# Nanobody swaps against a Cellvibrionaceae DNA methyltransferase

The target was a DNA methyltransferase from Cellvibrionaceae.

Target sequence: MTLPSSLAPFSQRVITLLQSVPYGRVATYGAIAAAAGSPRAARQVVRLLHACSDKYQLPWHRIVNRDGEIVLSDEASRWRQARLLEAEGVSVDARGRVDLPRFGWQPPG

Starting nanobody, numbered sequentially along its chain: QLQLVESGGGLVQAGGSMRLSCAASRNIIDYIFGWHRQAPGKQRELVAKIRRDITDYADSVKGRFTISRDNTKNTVYLQMNSLKVEDTAVYYCAAFSIKSGSDYWGQGTQVTVSS

Predicted starting complex, target first:
Amino acid sequence: MTLPSSLAPFSQRVITLLQSVPYGRVATYGAIAAAAGSPRAARQVVRLLHACSDKYQLPWHRIVNRDGEIVLSDEASRWRQARLLEAEGVSVDARGRVDLPRFGWQPPG
Amino acid sequence: QLQLVESGGGLVQAGGSMRLSCAASRNIIDYIFGWHRQAPGKQRELVAKIRRDITDYADSVKGRFTISRDNTKNTVYLQMNSLKVEDTAVYYCAAFSIKSGSDYWGQGTQVTVSS
Repeated sequence: MTLPSSLAPFSQRVITLLQSVPYGRVATYGAIAAAAGSPRAARQVVRLLHACSDKYQLPWHRIVNRDGEIVLSDEASRWRQARLLEAEGVSVDARGRVDLPRFGWQPPG
Repeated sequence: QLQLVESGGGLVQAGGSMRLSCAASRNIIDYIFGWHRQAPGKQRELVAKIRRDITDYADSVKGRFTISRDNTKNTVYLQMNSLKVEDTAVYYCAAFSIKSGSDYWGQGTQVTVSS
């Protein structure tokens, strides 16, 4: 996929890393931020997911917080994320938690 | 398109029982179902989910509520026992297609538990 040159370099790295999260695995917002070069920028990863997931067909459902929790603001979105993960074989409990030791993926870099 | 219609809600006294039904417009074998509820002024929350024979429940309803499915009737149920005033909410049925990745929501049924 071709990213526009007008995107900031950090944003381009984040989008590329997000697209790399494998089917059936999850990554954390912080791990993506760190791999993109700014380990304290997890909030920027959240912002990019919100702004760009539809546009770049990002696997937004594969991103969880550091505790493995689904943290979207509304229940319909949390339900959908959990179900997309379960369709990929990732177990999600009723609290919206994923077992990171089993399903976590560490991005390269 | 999958259509979901909830029924069975109404008024019930605390300590009582009620069964909700979620009738689907087509075969449900490849869907994951959930019952959600939204009390006045609160966020909607997942109460129970079922995939095939595997069930899971919110802590607040464990031991009191049972989700089940009847594939021959294309219907999912929520049996609610030992009802509490705190269970008062609009209850929504949700379905997710494993194959297509689409989800579907019913319009909800009101459950009111009086003391």

All structures and binding outcomes here were computed rather than measured.

## Mutant 1: D56Y+G101R

In the starting design, the first template, binder D56 in CDR2 lay against target A94 and hydrogen-bonded to its backbone. The backbone of G101 in CDR3 bonded to target R80. The mutant scored level with the template and was set aside.

Both new residues kept those contacts, and R101 added packing with target L84 and a salt bridge to E88. Binder L46 lost its backbone hydrogen bond to target E75, so gains and losses may have cancelled.

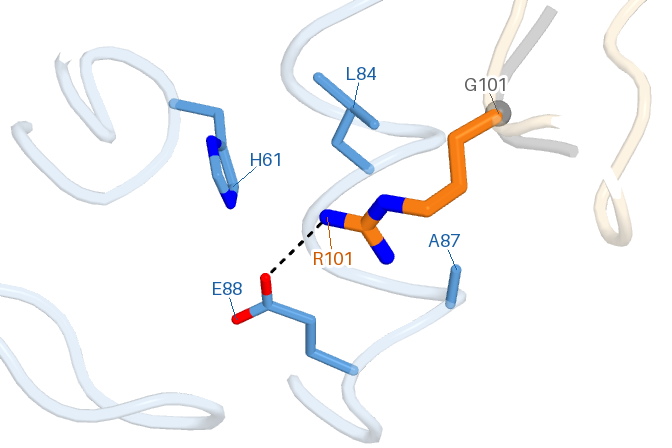
G101R near target H61, L84, A87 and E88, with the old side chain gray, the new one orange and target residues blue. Dashes in these pictures mark polar contacts in a single prediction; only those that persist from model to model count as bonds in the text.

## Mutant 2: Y57R+G101P

Binder Y57 in CDR2 only grazed target A94, while G101 made the backbone bond to R80. This pair scored below the template. Its placement on the target was uncertain. Proline restricts the backbone and lacks an amide hydrogen, which could have disturbed CDR3, though Y57R may also have contributed.

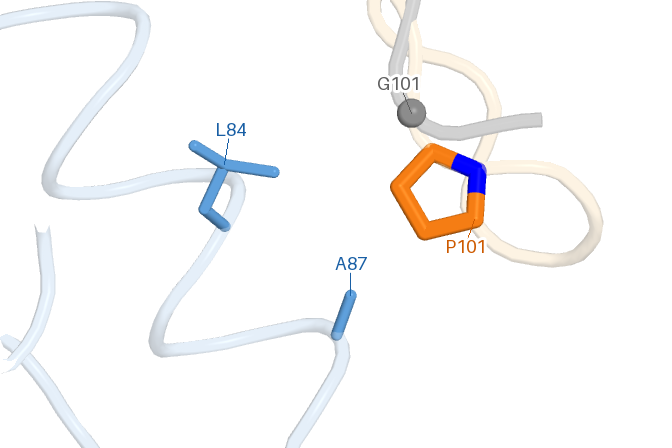
G101P with target L84 and A87.

## Mutant 3: F33S

Binder F33 in CDR1 made only marginal contact with target W79. With serine there, the design scored below the template. No reliable binding geometry emerged. So faint a contact hardly explained the loss; the ring may instead have supported the nanobody's own loops.

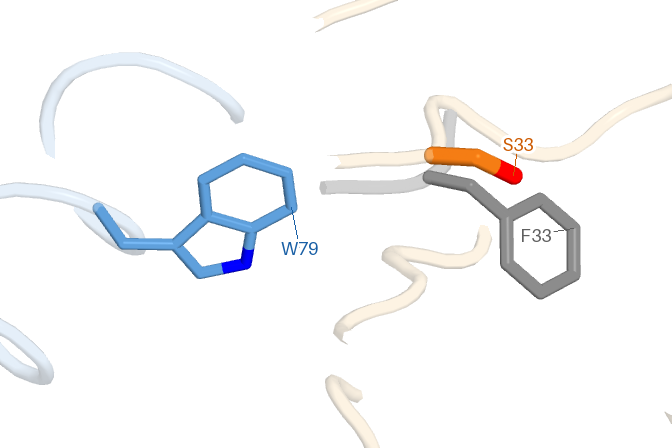
F33S beside target W79.

## Mutant 4: Y57I+I98W

Binder Y57 brushed target A94, and I98 in CDR3 rested against target A87. The mutant scored far below the template and could not be placed reliably. Tryptophan may have been too bulky beside the target helix, but Y57 was replaced in mutant 2 as well, so its loss could also have mattered.

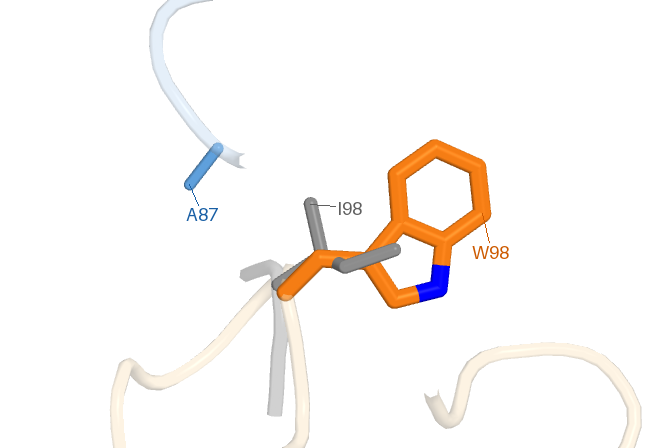
I98W beside target A87.

## Mutant 5: R51K+D103K

Binder R51 in CDR2 hydrogen-bonded to the backbone of target E86. D103 in CDR3 touched target W79 and formed a salt bridge with R80. Together the swaps scored far below the template.

The prediction gave no dependable pose. Lysine at 103 would put a positive charge next to target R80, a plausible cause, although its effect was not separated from that of R51K.

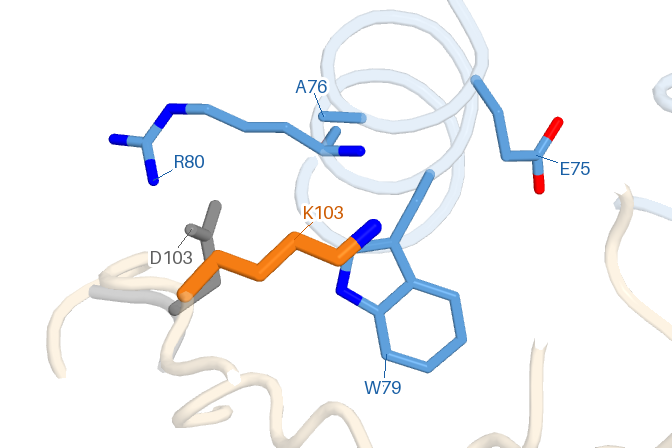
D103K laid onto the template's pose, with target E75, A76, W79 and R80.

## Mutant 6: A58Y+G101I

Binder A58 in CDR2 scarcely reached target A94, and G101 bonded to target R80. The result scored about even with the template, which stayed in place.

Y58 remained peripheral, I101 kept the backbone bond, and binder K49 gained a hydrogen bond to the backbone of target V92. Position 101 apparently had room for a side chain.

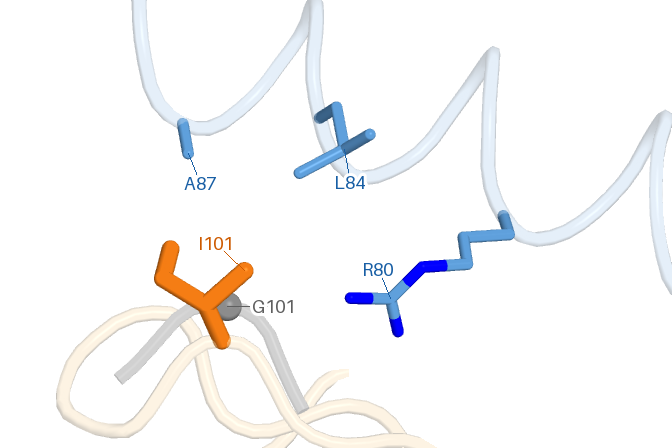
G101I with target R80, L84 and A87.

## Mutant 7: D56L

Binder D56 sat against A94, in a target loop, and hydrogen-bonded to its backbone. This single swap scored far above the template and was carried forward.

L56 gave up the hydrogen bond but kept the packing. Elsewhere, binder I32 gained contact with target E86, and binder K49 with target W79. Leucine probably suited the alanine's methyl group better than a carboxylate, which is costly to remove from water. Tyrosine had brought no gain in mutant 1, alongside G101R, so shape may have mattered as well as charge.

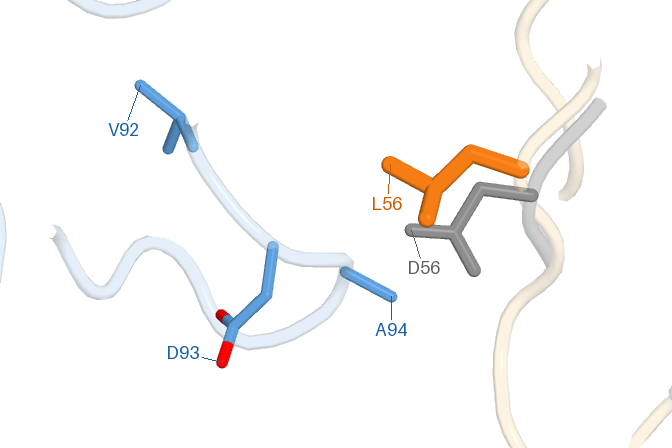
D56L with target V92, D93 and A94.

## Mutant 8: R51N

In the new template, binder R51 still hydrogen-bonded to the backbone of target E86. The asparagine version scored below it. N51 also made a hydrogen bond to E86, which suggested that arginine's reach or positive charge offered something more beside this acidic residue.

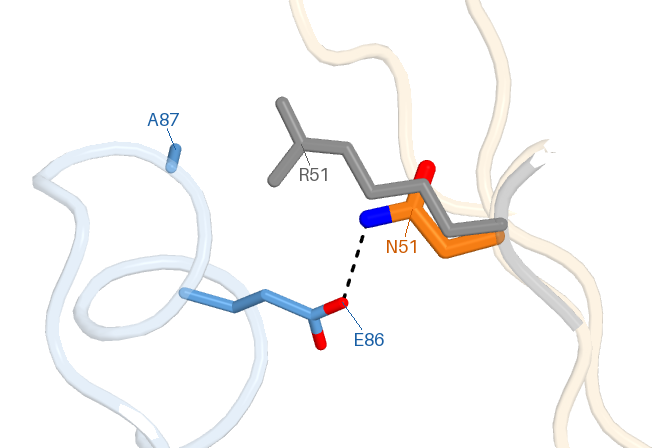
R51N with target E86 and A87.

## Mutant 9: I32S+G101D

Binder I32 in CDR1 leaned on target R83 and E86, while G101 held its backbone bond to R80. The combination scored far below the template, with no trustworthy pose. Serine would remove most of the nonpolar surface covering the stems of R83 and E86, but the new charge at 101 could have shared responsibility.

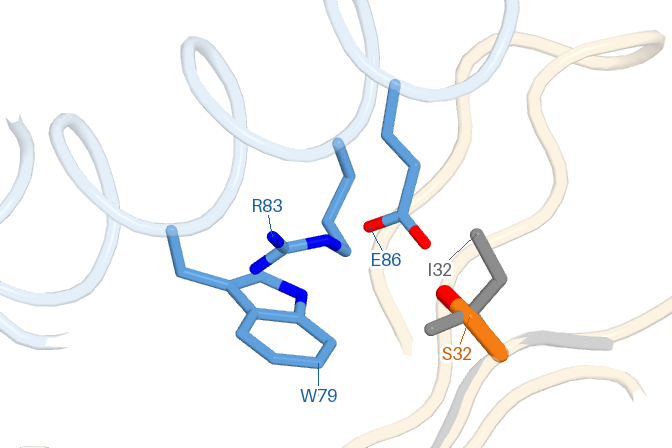
I32S laid onto the template's pose, with target W79, R83 and E86.

## Mutant 10: F33W+F96R

Binder F33 skimmed target W79, whereas F96 in CDR3 nestled among target W79, R83 and L84. This mutant scored far below the template. Its contacts could not be assigned with confidence. Arginine at 96 would bring charge into a largely nonpolar patch beside positive R83, a likely penalty, though the larger ring at 33 was not tested alone.

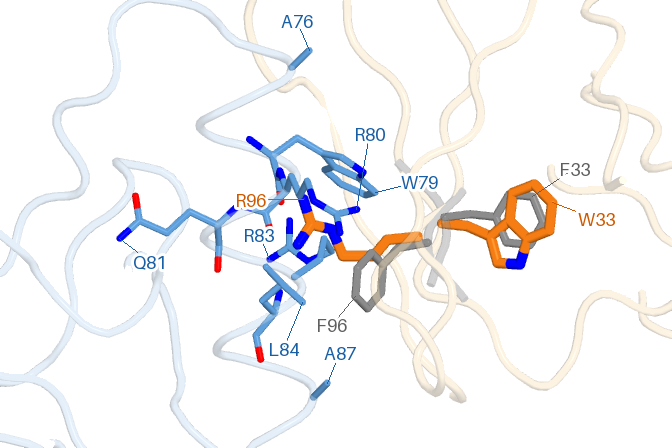
F33W+F96R laid onto the template's pose, with target residues including W79, R80, R83 and L84.

## Mutant 11: I32D+A94V

Binder I32 contacted target R83 and E86, and the binder's own A94, in CDR3, lay against target W79. Swapping both gave a design that scored far below the template. No convincing complex was predicted. Aspartate might have been repelled by target E86, valine might have crowded W79, or both.

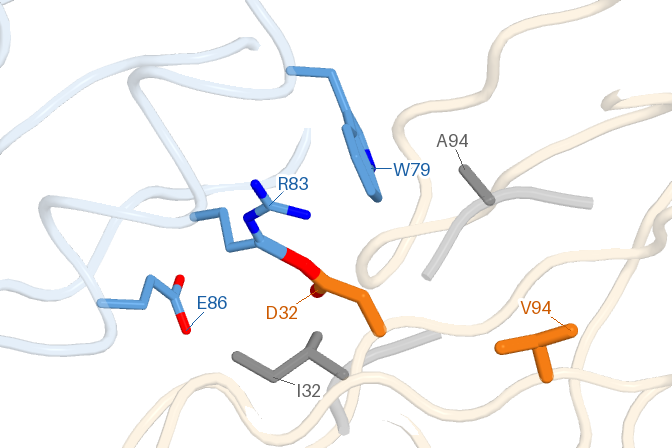
I32D+A94V with target W79, R83 and E86.

## Mutant 12: I98L+G101H

In this template, binder I98 had no consistent target contact, and G101 bonded through its backbone to target R80. The pair scored above the template, and both swaps were carried forward with D56L.

L98 likewise found no steady partner, while H101 kept the backbone bond and reached target L84. Binder D103 traded packing against target W79 for a hydrogen bond to it, and now lay against R80. Covering L84 may have helped, but R101 had done so in mutant 1 without a net gain. The shift at D103 could therefore have mattered, and neither swap could be credited alone.

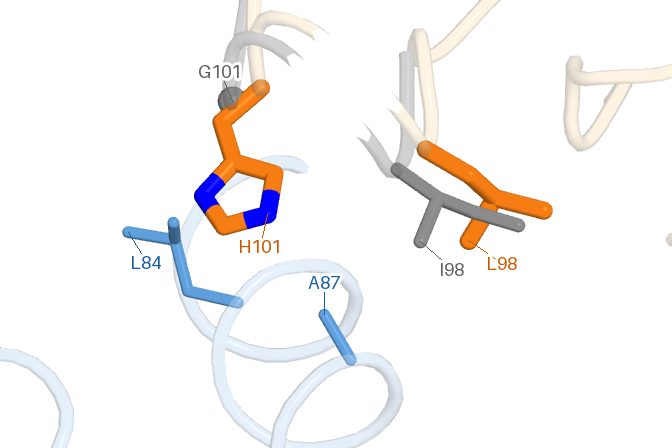
I98L+G101H with target L84 and A87.

## Mutant 13: R51H

Binder R51 now formed a salt bridge with target E86. Histidine in its place scored far below the template. H51 had no lasting target contact, and binder I32 also lost touch with E86. Like asparagine, the shorter and mostly neutral histidine seemed a poor substitute for a long, positive side chain.

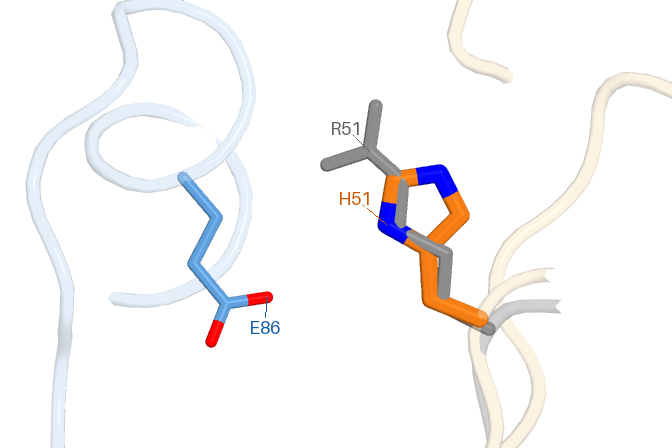
R51H beside target E86.

## Mutant 14: A58I

Binder A58 lay at the fringe of the interface, just reaching target A94. The mutant scored much the same as the template and was not kept. I58 made equally little contact, as had tyrosine in mutant 6, suggesting that this side chain mattered little.

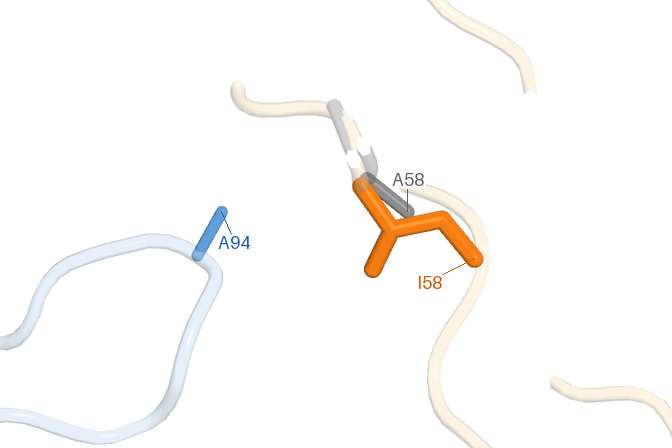
A58I beside target A94.

## Mutant 15: K49A

Binder K49 in CDR2 ran along target W79 and R83 and formed a salt bridge with E86, despite the nearby positive charge of R83. Trimmed to alanine, it scored far below the template. The pose became uncertain. Losing the bridge and packing probably outweighed any relief from repulsion.

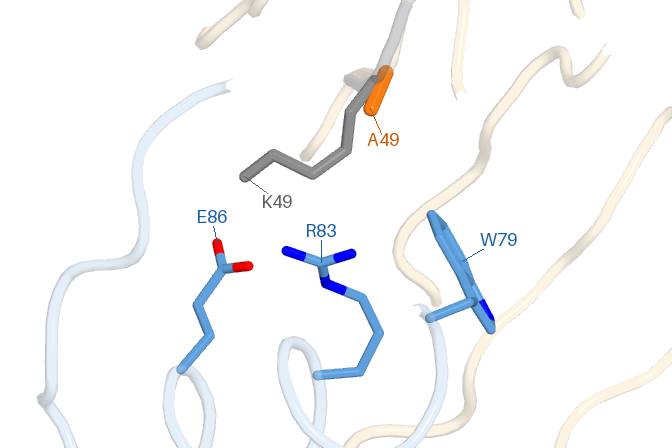
K49A laid onto the template's pose, with target W79, R83 and E86.

## Mutant 16: F33L+A94Y

Binder F33 and A94 both met target W79, the first faintly and the second closely. The double swap scored far below the template and yielded no reliable geometry. As in mutant 11, a larger residue at binder position 94 may have left too little room for W79. However, every mutant lacking F33 had also fared poorly.

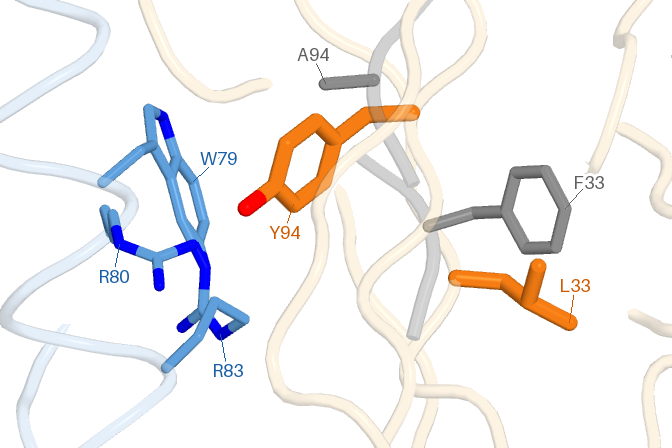
F33L+A94Y with target W79, R80 and R83.

## Mutant 17: F96Y

The ring of binder F96 sat against target W79, R83 and L84. Tyrosine, larger by just a hydroxyl, scored far below the template. Y96 touched the same residues, so the contacts did not explain the drop. One possibility was that the hydroxyl became buried without a hydrogen-bond partner.

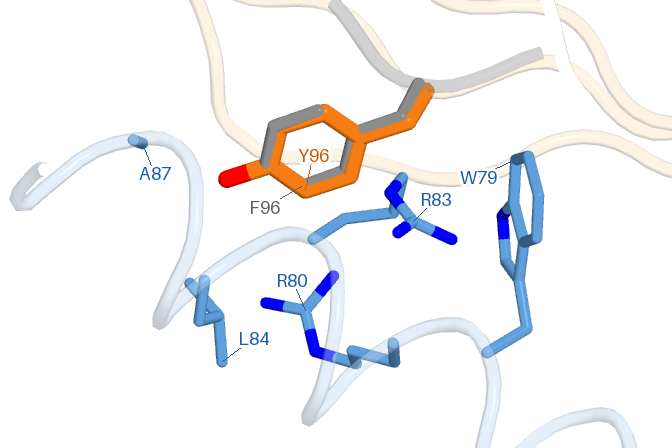
F96Y with target W79, R80, R83, L84 and A87.

## Final design

The best design was mutant 12, carrying D56L+I98L+G101H. It scored far above the starting nanobody, and its interface was predicted with moderate confidence.

Final sequence: QLQLVESGGGLVQAGGSMRLSCAASRNIIDYIFGWHRQAPGKQRELVAKIRRDITLYADSVKGRFTISRDNTKNTVYLQMNSLKVEDTAVYYCAAFSLKSHSDYWGQGTQVTVSS

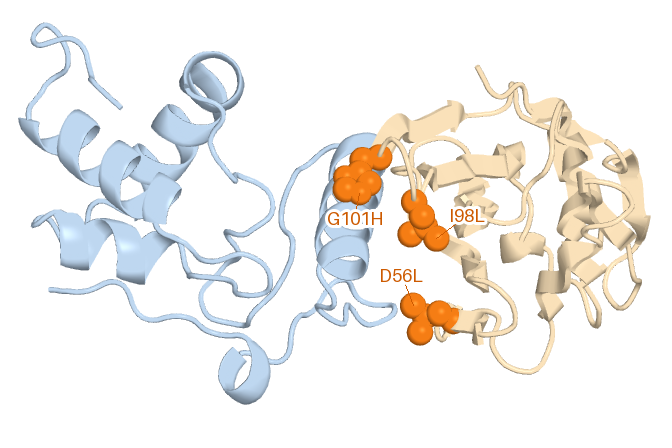
The whole final complex, with the target pale blue, the binder pale orange and the side chains changed by D56L+I98L+G101H as orange spheres.

## What this target wants from a binder

The predictions favored close packing around target W79, R83 and L84, flanked by complementary charges. Single swaps made the clearest case for phenylalanine at binder position 96, long positive side chains at 49 and 51 facing target E86, and leucine at 56 against target D93 and A94. F33 also mattered despite its slight contact.

Paired swaps pointed less firmly to a nonpolar residue at binder position 32, a small one at 94, an acidic one at 103 facing target R80, and L98 together with H101. Binder H36, R44, L46 and W105 covered target E75, A76 and W79 between them, and binder D59 paired with target R95, but none of these was varied.

Enlarging binder position 58 made little predicted difference. The predictions argued against polarity at 96 or short, neutral residues at 49 and 51, and more tentatively against replacing Y57 or introducing bulk at 94 or 98, proline or aspartate at 101, or positive charge at 103.